Researcher: The target is a phage XkdN-like protein, with this sequence: MSKESMKKATFKDIINKKLKRDQDKLKVVEIPVTSMGKKIPFVKPDDDVILDIMDEISTESTVSQQMAVTRKLIYMSCPMLQDPELHKEINVVDPFDVVKEVFDIADVNEIGEHLSKLIGMDKVTEDIKN

The starting design is a minibinder of 74 residues: MSELQRLIKEAVEELDEERLLAVMRGEGPRIAMFFLSLRINAVAADPDNPDQPREIELIKRVQRIVAEEDRRAQ

Predicted complex (target, then binder):
């Protein structure tokens, strides 16, 4: 359908769009962690959170700094890691240390490979190829 | 692993800058920077790879090119 043939949106169409987005925020993605032999539930963060984290990657970022960006996205996408009861149990004060305490580099890389699905970036590429 | 991630992996493992640039130019710059960052994580996680320093340098070089092209387009 061309842009010229699109109908004008009503006030109700805007409300329905918001309601649909609210439903999408409840979507859970199970990500496998080989070292644990388990899947961990992840929830897509708000778009603003994702964009802020992605913007931390710069041409001046070291390998360590780029890994830290991935850890931050993991933390913000995983409610289990954000649970204060977990922080108490593993004796962590700084939330960013949770990921470093629980996951080694191989784990972070494995989870990171699935992050593109979580934030919706791979869907466009897959559709183009098929 | 997504198809885009596979294409990036293959270009980096061949140390093929032109191929990697072609793949990244098919994406928006924010997406390209993010996927290149994921590839750096994967290369860093494999310390037994004798090409590790070359692969990291290639990825950083392409990140610089993507960022510069984005800056010129704005």
């Amino acid at each position: 359908m061309s842009k010229e043939s699109m109908k004008k949106a009503t006030f109700k169409d805007i409300i329905n769009k918001k309601l649909k987005r609210d439903q999408d925020k409840l979507k859970v993605v199970e990500i496998p962690v080989t070292s644990m032999g388990k899947k961990i539930p992840f929830v897509k963060p708000d778009d603003d959170v994702i964009l802020d984290i992605m913007d931390e990657i710069s041409t001046e970022s070291t390998v360590s700094q780029q890994m830290a960006v991935t850890r931050k996205l993991i933390y913000m996408s995983c409610p289990m890691l954000q649970d204060p009861e977990l922080h108490k149990e593993i004796n962590v004060v700084d939330p960013f240390d949770v990921v470093k305490e629980v996951f080694d580099i191989a784990d972070v890389n494995e989870i990171g490979e699935h992050l593109s699905k979580l934030i919706g970036m791979d869907k466009v590429t897959e559709d183009i190829k098929n | 692993m997504s198809e885009l991630q596979r294409l990036i992996k293959e270009a980096v493992e061949e140390l093929d800058e032109e191929r990697l640039l072609a793949v990244m130019r098919g994406e928006g710059p924010r997406i390209a920077m993010f996927f290149l960052s994921l590839r750096i994580n994967a290369v860093a996680a494999d310390p037994d790879n004798p090409d590790q320093p070359r692969e990291i340098e290639l990825i950083k070089r392409v990140q610089r090119i993507v960022a510069e092209e984005d800056r010129r387009a704005q």

Where do they meet?

Modeller: On a mostly helical surface of the target. The binder's third helix supplies most of the contacts. Its Arg30 forms a salt bridge with target Asp55, and its Phe34 sits against the target's hydrophobic Met54, Leu73 and Ile119. Further along, the helix meets target Gln66, Met67, Thr70 and Asn109. The binder's fourth helix reaches target Thr59, Val63 and Gln66, and its first reaches target Glu113. All structures and binding effects here are predictions, not experimental observations.

Researcher: With the starting design as the reference, what does Asn41Ser do in the binder's third helix?

Modeller: Asn41 rests against target Met67 and hydrogen bonds to Thr70. Predicted affinity falls, so the change is dropped. Serine only grazes target Met67, Thr70, Ile105 and Asn109, and is probably too small to fill the space between them.

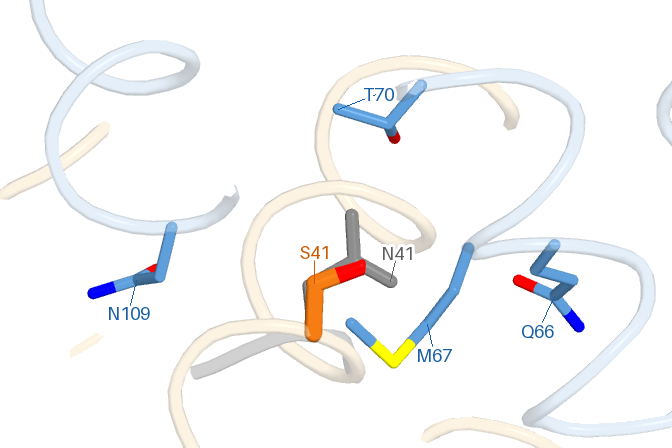
Asn41Ser, with the old side chain in gray, the new one in orange, and target Gln66, Met67, Thr70 and Asn109 in blue. In every panel, a dashed line is a polar contact in that particular model; the text goes by what most predictions agree on, which may be fewer bonds.

Researcher: What about Ala42Thr, next door?

Modeller: Ala42 hydrogen bonds through its backbone to target Asn109. The calculation strongly disfavors the change, and alanine stays. No reliable bound arrangement emerges, so I can only suggest that a branched side chain crowds this close approach.

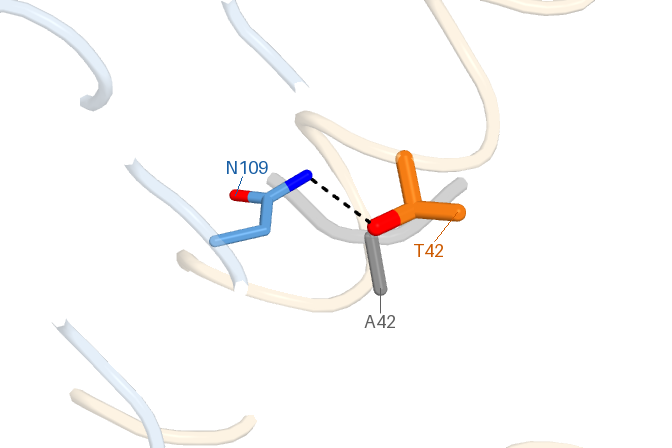
Ala42Thr beside target Asn109.

Researcher: And Ile56Trp, in the fourth helix?

Modeller: Ile56 lies against target Val63. The change is predicted to stabilize the complex, and this design becomes the reference. Tryptophan keeps the Val63 contact, while binder Asn41 now also packs against target Thr70, and binder Ala44 against target Met67. The broad ring may cover the valine better and help seat the neighbouring helix.

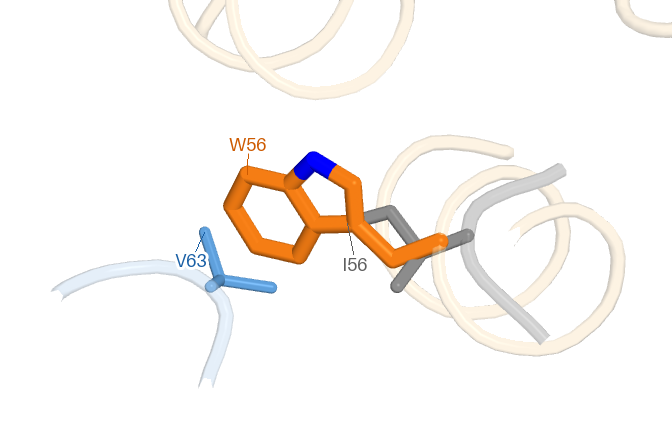
Ile56Trp beside target Val63.

Researcher: With Trp56 in place, how does Ile31Arg fare?

Modeller: Ile31, early in the third helix, has no consistent target contact in this reference. Predicted affinity is essentially unchanged, so isoleucine stays. Arginine lies along target Met121 and hydrogen bonds to its backbone. The cost of ordering a flexible, charged side chain may cancel what those contacts offer.

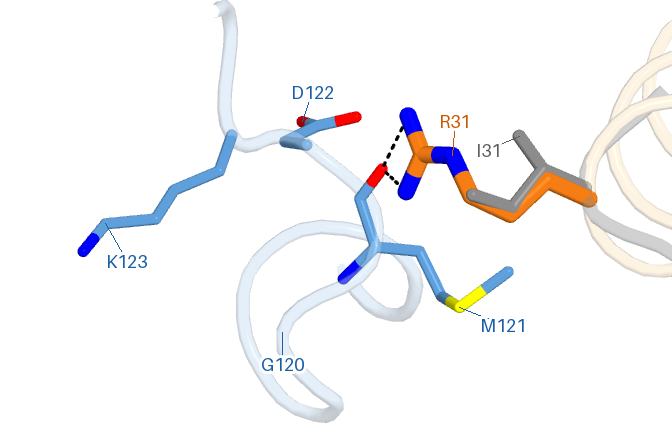
Ile31Arg with target Gly120, Met121, Asp122 and Lys123.

Researcher: What does Asn41Ser do alongside Trp56?

Modeller: Here Asn41 contacts target Met67 and Thr70, still hydrogen bonding to the latter. The change is predicted to impair binding severely and is not kept. The binder cannot be placed with confidence; again, serine may leave too much space unfilled.

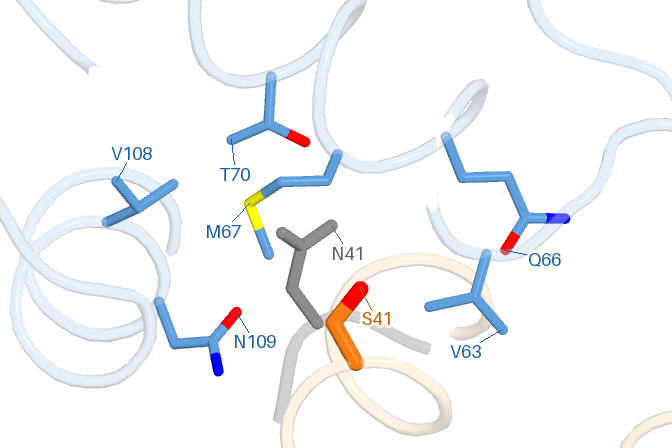
Asn41Ser with target Val63, Gln66, Met67, Thr70, Val108 and Asn109.

Researcher: And Asn41Thr?

Modeller: It replaces the same asparagine, with its Met67 and Thr70 contacts on the target. Predicted affinity is higher, and the reference now carries both Thr41 and Trp56. Threonine settles against target Val108 and Asn109, while binder Ala42 loses its backbone hydrogen bond to Asn109. The methyl group that serine lacks plausibly supplies useful packing, and the hydrogen bond to target Thr70 appears dispensable.

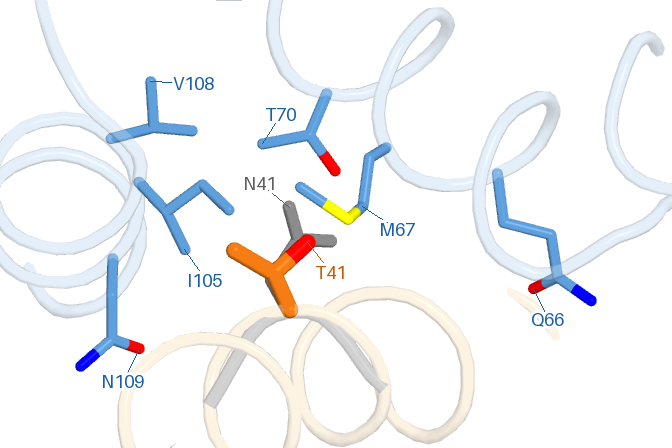
Asn41Thr with target Gln66, Met67, Thr70, Ile105, Val108 and Asn109.

Researcher: What happens with Gln5Tyr, in the first helix?

Modeller: In this reference, Gln5 only brushes target Gly112, Glu113 and Ser116. Predicted affinity falls sharply, so glutamine stays. There is no dependable structure for the tyrosine design. The ring may fit poorly at this edge, though such light original contacts do not explain so large a loss.

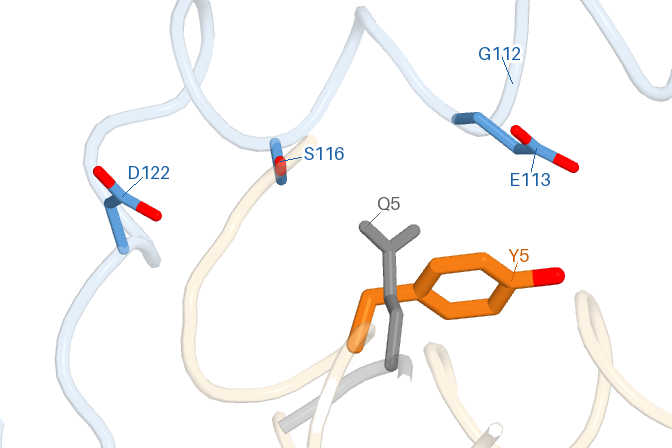
Gln5Tyr with target Gly112, Glu113, Ser116 and Asp122.

Researcher: How about Met33Lys, in the third helix?

Modeller: Met33 leans on target Ile57 and Ser58. The change is predicted to destabilize the complex greatly and is dropped. The new contacts are uncertain. Lysine has a similar reach, but it would probably bring a charge against the nonpolar Ile57, where shedding water is costly.

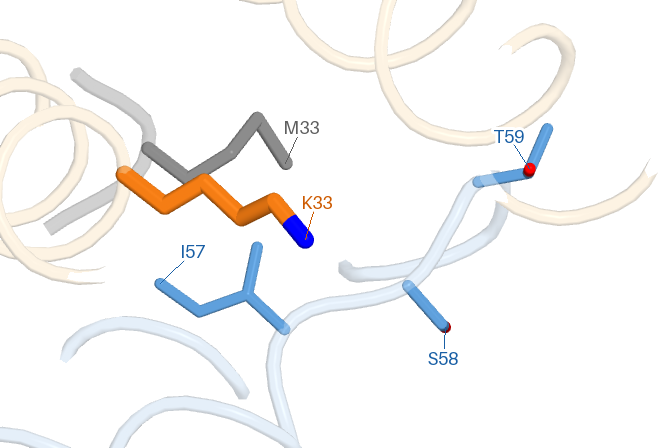
Met33Lys with target Ile57, Ser58 and Thr59.

Researcher: And Gln5Lys?

Modeller: The starting point is again Gln5 skimming target Gly112, Glu113 and Ser116. Predicted affinity is far lower, and the reference stands. No trustworthy complex results, although lysine might have been expected to pair with Glu113. Since tyrosine also fares badly, glutamine may matter to how the first helix sits, but the contacts leave that open.

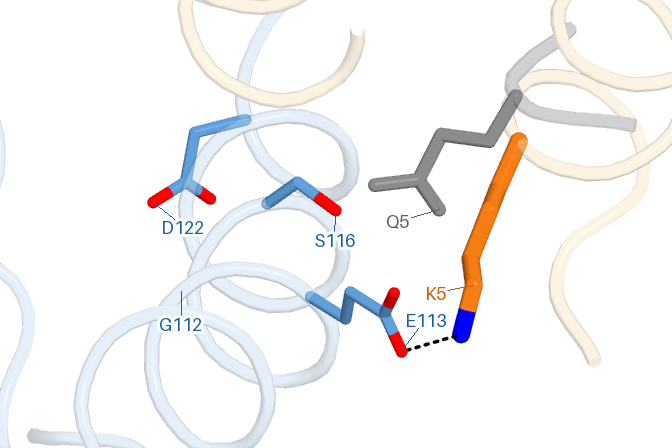
Gln5Lys with target Gly112, Glu113, Ser116 and Asp122.

Researcher: What does Phe35Tyr do?

Modeller: Phe35, in the third helix, presses against target Ser116 and Met121. Tyrosine is heavily disfavored by the calculation and is not kept. The binder's placement becomes uncertain. The only addition is a hydroxyl, which may lack either room or a hydrogen bonding partner.

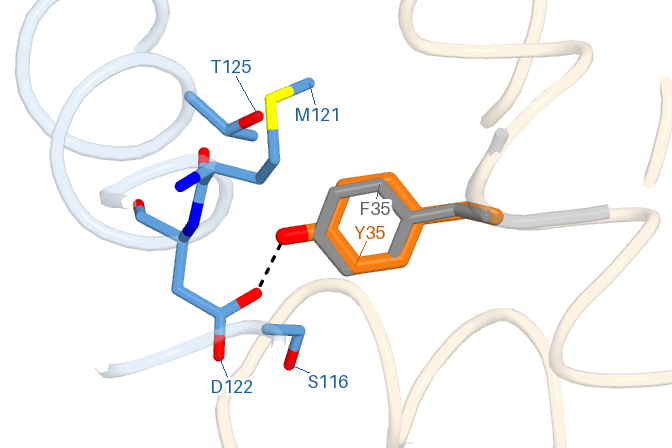
Phe35Tyr with target Ser116, Met121, Asp122 and Thr125.

Researcher: What if Trp56Ile restores the original residue, with Thr41 still present?

Modeller: Trp56 covers target Val63. Predicted affinity falls steeply, so tryptophan stays. Isoleucine still touches Val63, but the third helix's contacts change. Binder Ser37 trades its hydrogen bond to target Gln66 for simple packing, binder Thr41 exchanges target Val108 for Met67, and binder Ala44 loses Met67. This suggests that the large ring helps position the interface beyond its own contact.

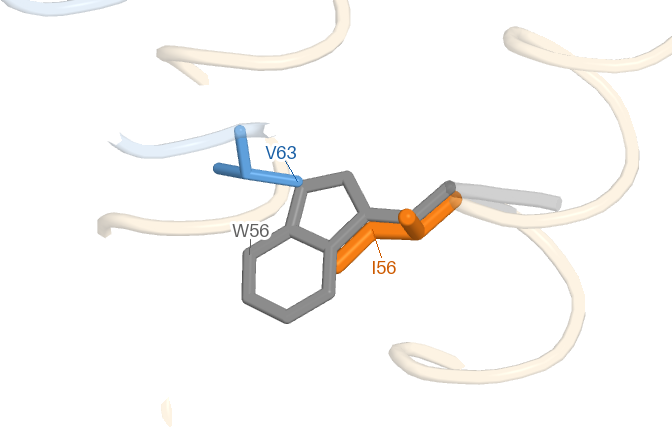
Trp56Ile beside target Val63.

Researcher: How does Thr41Trp fare?

Modeller: Thr41 sits against target Val108 and Asn109. The change is predicted to impair binding greatly, and threonine remains. With no reliable structure, the reason is an inference: this position seems to offer limited room, more than serine fills but much less than tryptophan needs.

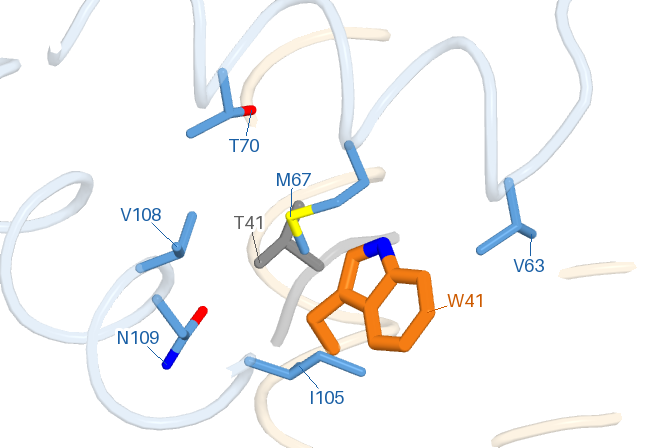
Thr41Trp with target Val63, Met67, Thr70, Ile105, Val108 and Asn109.

Researcher: What happens with Phe35Leu?

Modeller: The ring of Phe35 rests on target Ser116 and Met121. Predicted affinity is far lower with leucine, so phenylalanine stays. The bound structure is too uncertain to show new contacts. Leucine is still nonpolar, but probably cannot cover the same surface. Taken with the tyrosine result, that suggests the position needs an aromatic ring with no polar tip.

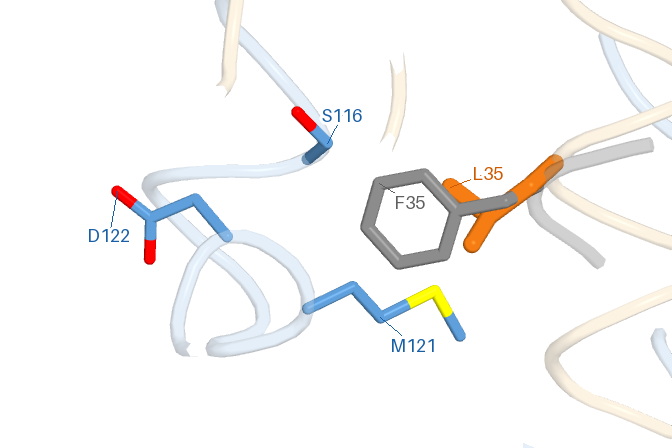
Phe35Leu with target Ser116, Met121 and Asp122.

Researcher: And Ile31Trp?

Modeller: In the current reference, Ile31 touches target Met121. The calculation strongly disfavors this design, so it is set aside. Its contacts cannot be read with confidence. Arginine is tolerated here in an earlier reference, so the difficulty may be rigid bulk, which cannot bend away as a flexible chain can.

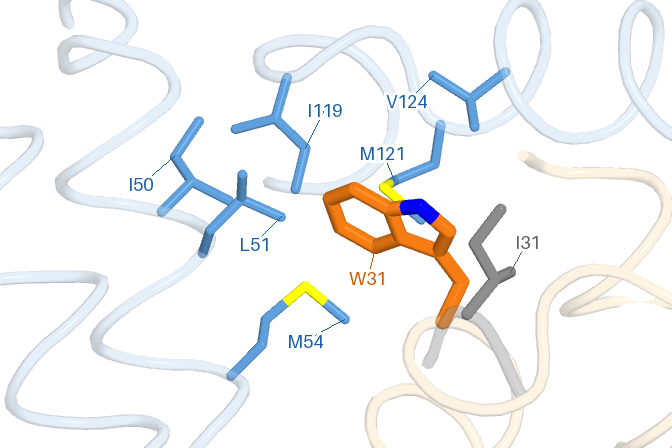
Ile31Trp with target Ile50, Leu51, Met54, Ile119, Met121 and Val124.

Researcher: What about Leu38Ile, midway along the third helix?

Modeller: Leu38 makes only glancing contact with target Thr70, Gly112 and Ser116. Predicted affinity is much lower, and leucine stays. Isoleucine lightly meets target Val69, Thr70, Leu73 and Met121, and the binder shifts. Its Glu3 backbone and Gln5 gain hydrogen bonds to target Asp122 and Ser116 respectively, and its Met33 reaches target Thr59. However, binder Arg30, Phe34 and Phe35 lose their respective contacts with target Leu51, Leu73 and Ser116. Branching nearer the backbone probably unseats the helix, costing more than the new contacts return.

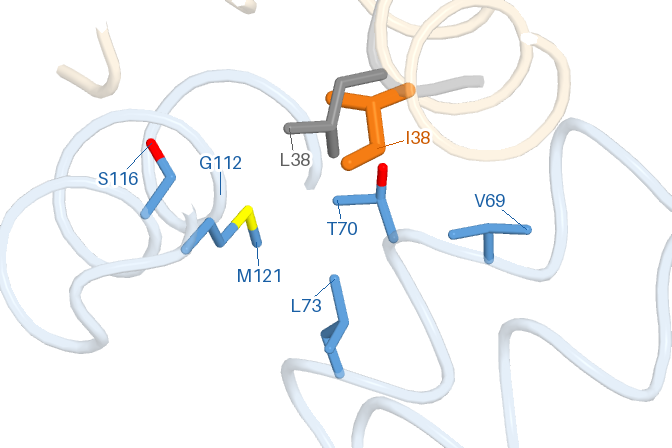
Leu38Ile with target Val69, Thr70, Leu73, Gly112, Ser116 and Met121.

Researcher: What does Ser37Glu do, one position earlier?

Modeller: Ser37 nestles against target Ile57 and hydrogen bonds to Gln66. Glutamate is predicted to destabilize the complex severely and is dropped. No convincing bound structure emerges. A longer, charged side chain would likely overshoot Gln66 and crowd Ile57.

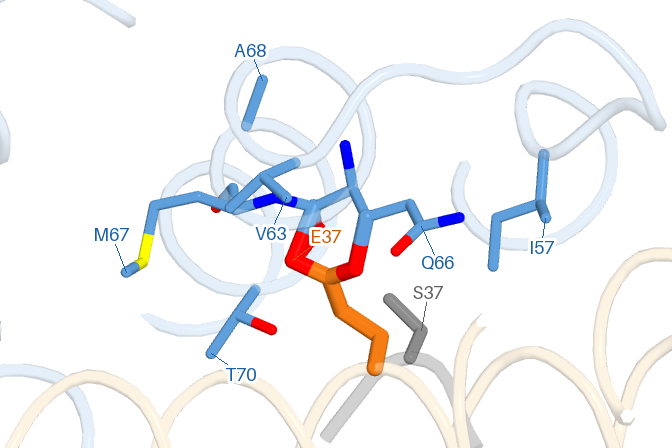
Ser37Glu with target Ile57, Val63, Gln66, Met67, Ala68 and Thr70.

Researcher: And Ser2Asp?

Modeller: Ser2 lies in a loop at the binder's start, without a persistent target contact. Predicted affinity falls a long way, and the reference is unchanged. Aspartate forms a salt bridge with target Lys117, binder Gln5 gains a hydrogen bond to target Ser116, and binder Phe34 and Ala44 reach target Ile57 and Ile105 respectively. These gains do not explain the outcome.

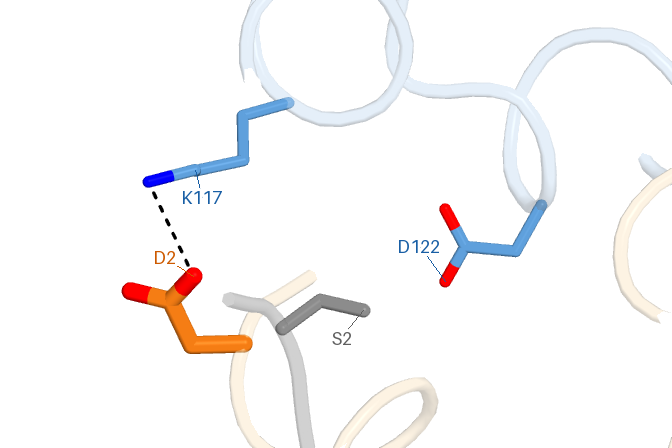
Ser2Asp with target Lys117 and Asp122.

Researcher: Which design is best overall?

Modeller: The one carrying Asn41Thr and Ile56Trp. Its predicted affinity is far higher than the starting design's, and its interface is modelled with confidence. Its sequence is: MSELQRLIKEAVEELDEERLLAVMRGEGPRIAMFFLSLRITAVAADPDNPDQPREWELIKRVQRIVAEEDRRAQ

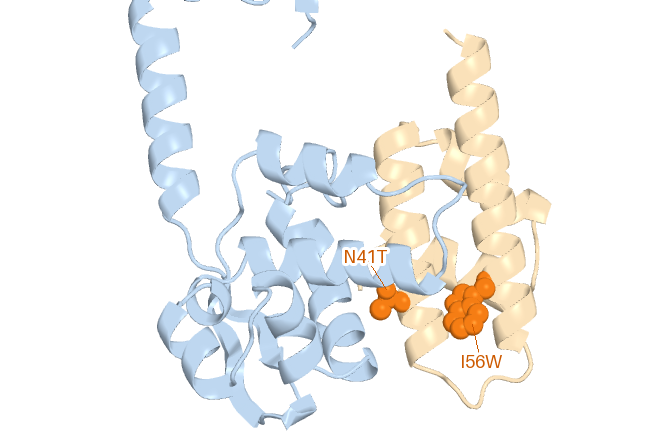
The whole final complex, with the target in pale blue, the binder in pale orange, and Thr41 and Trp56 as orange spheres.

Researcher: So what does this target want from a binder?

Modeller: The predictions favor a closely fitted third helix with a largely nonpolar face. Binder Phe34 meets target Met54, Leu73 and Ile119, binder Met33 meets target Ile57, and binder Ile31 and Phe35 meet target Met121. Polar contacts accompany these, from binder Arg30 to target Asp55 and from binder Ser37 and Gln63 to target Gln66. The case for Arg30, Phe34 and Gln63 rests on modelled contacts alone.

At binder position 41, the predictions favor compact threonine against target Val108 and Asn109. At 56 they favor a large aromatic ring over target Val63. They also favor keeping small residues at 37 and 42, along with Leu38, Gln5 and Ser2, even though those last three touch the target little or not at all.

They disfavor lysine at 33, glutamate at 37, tryptophan at 31 or 41, serine at 41, branching close to the backbone at 38 or 42, and either removing the ring or adding a hydroxyl to it at 35.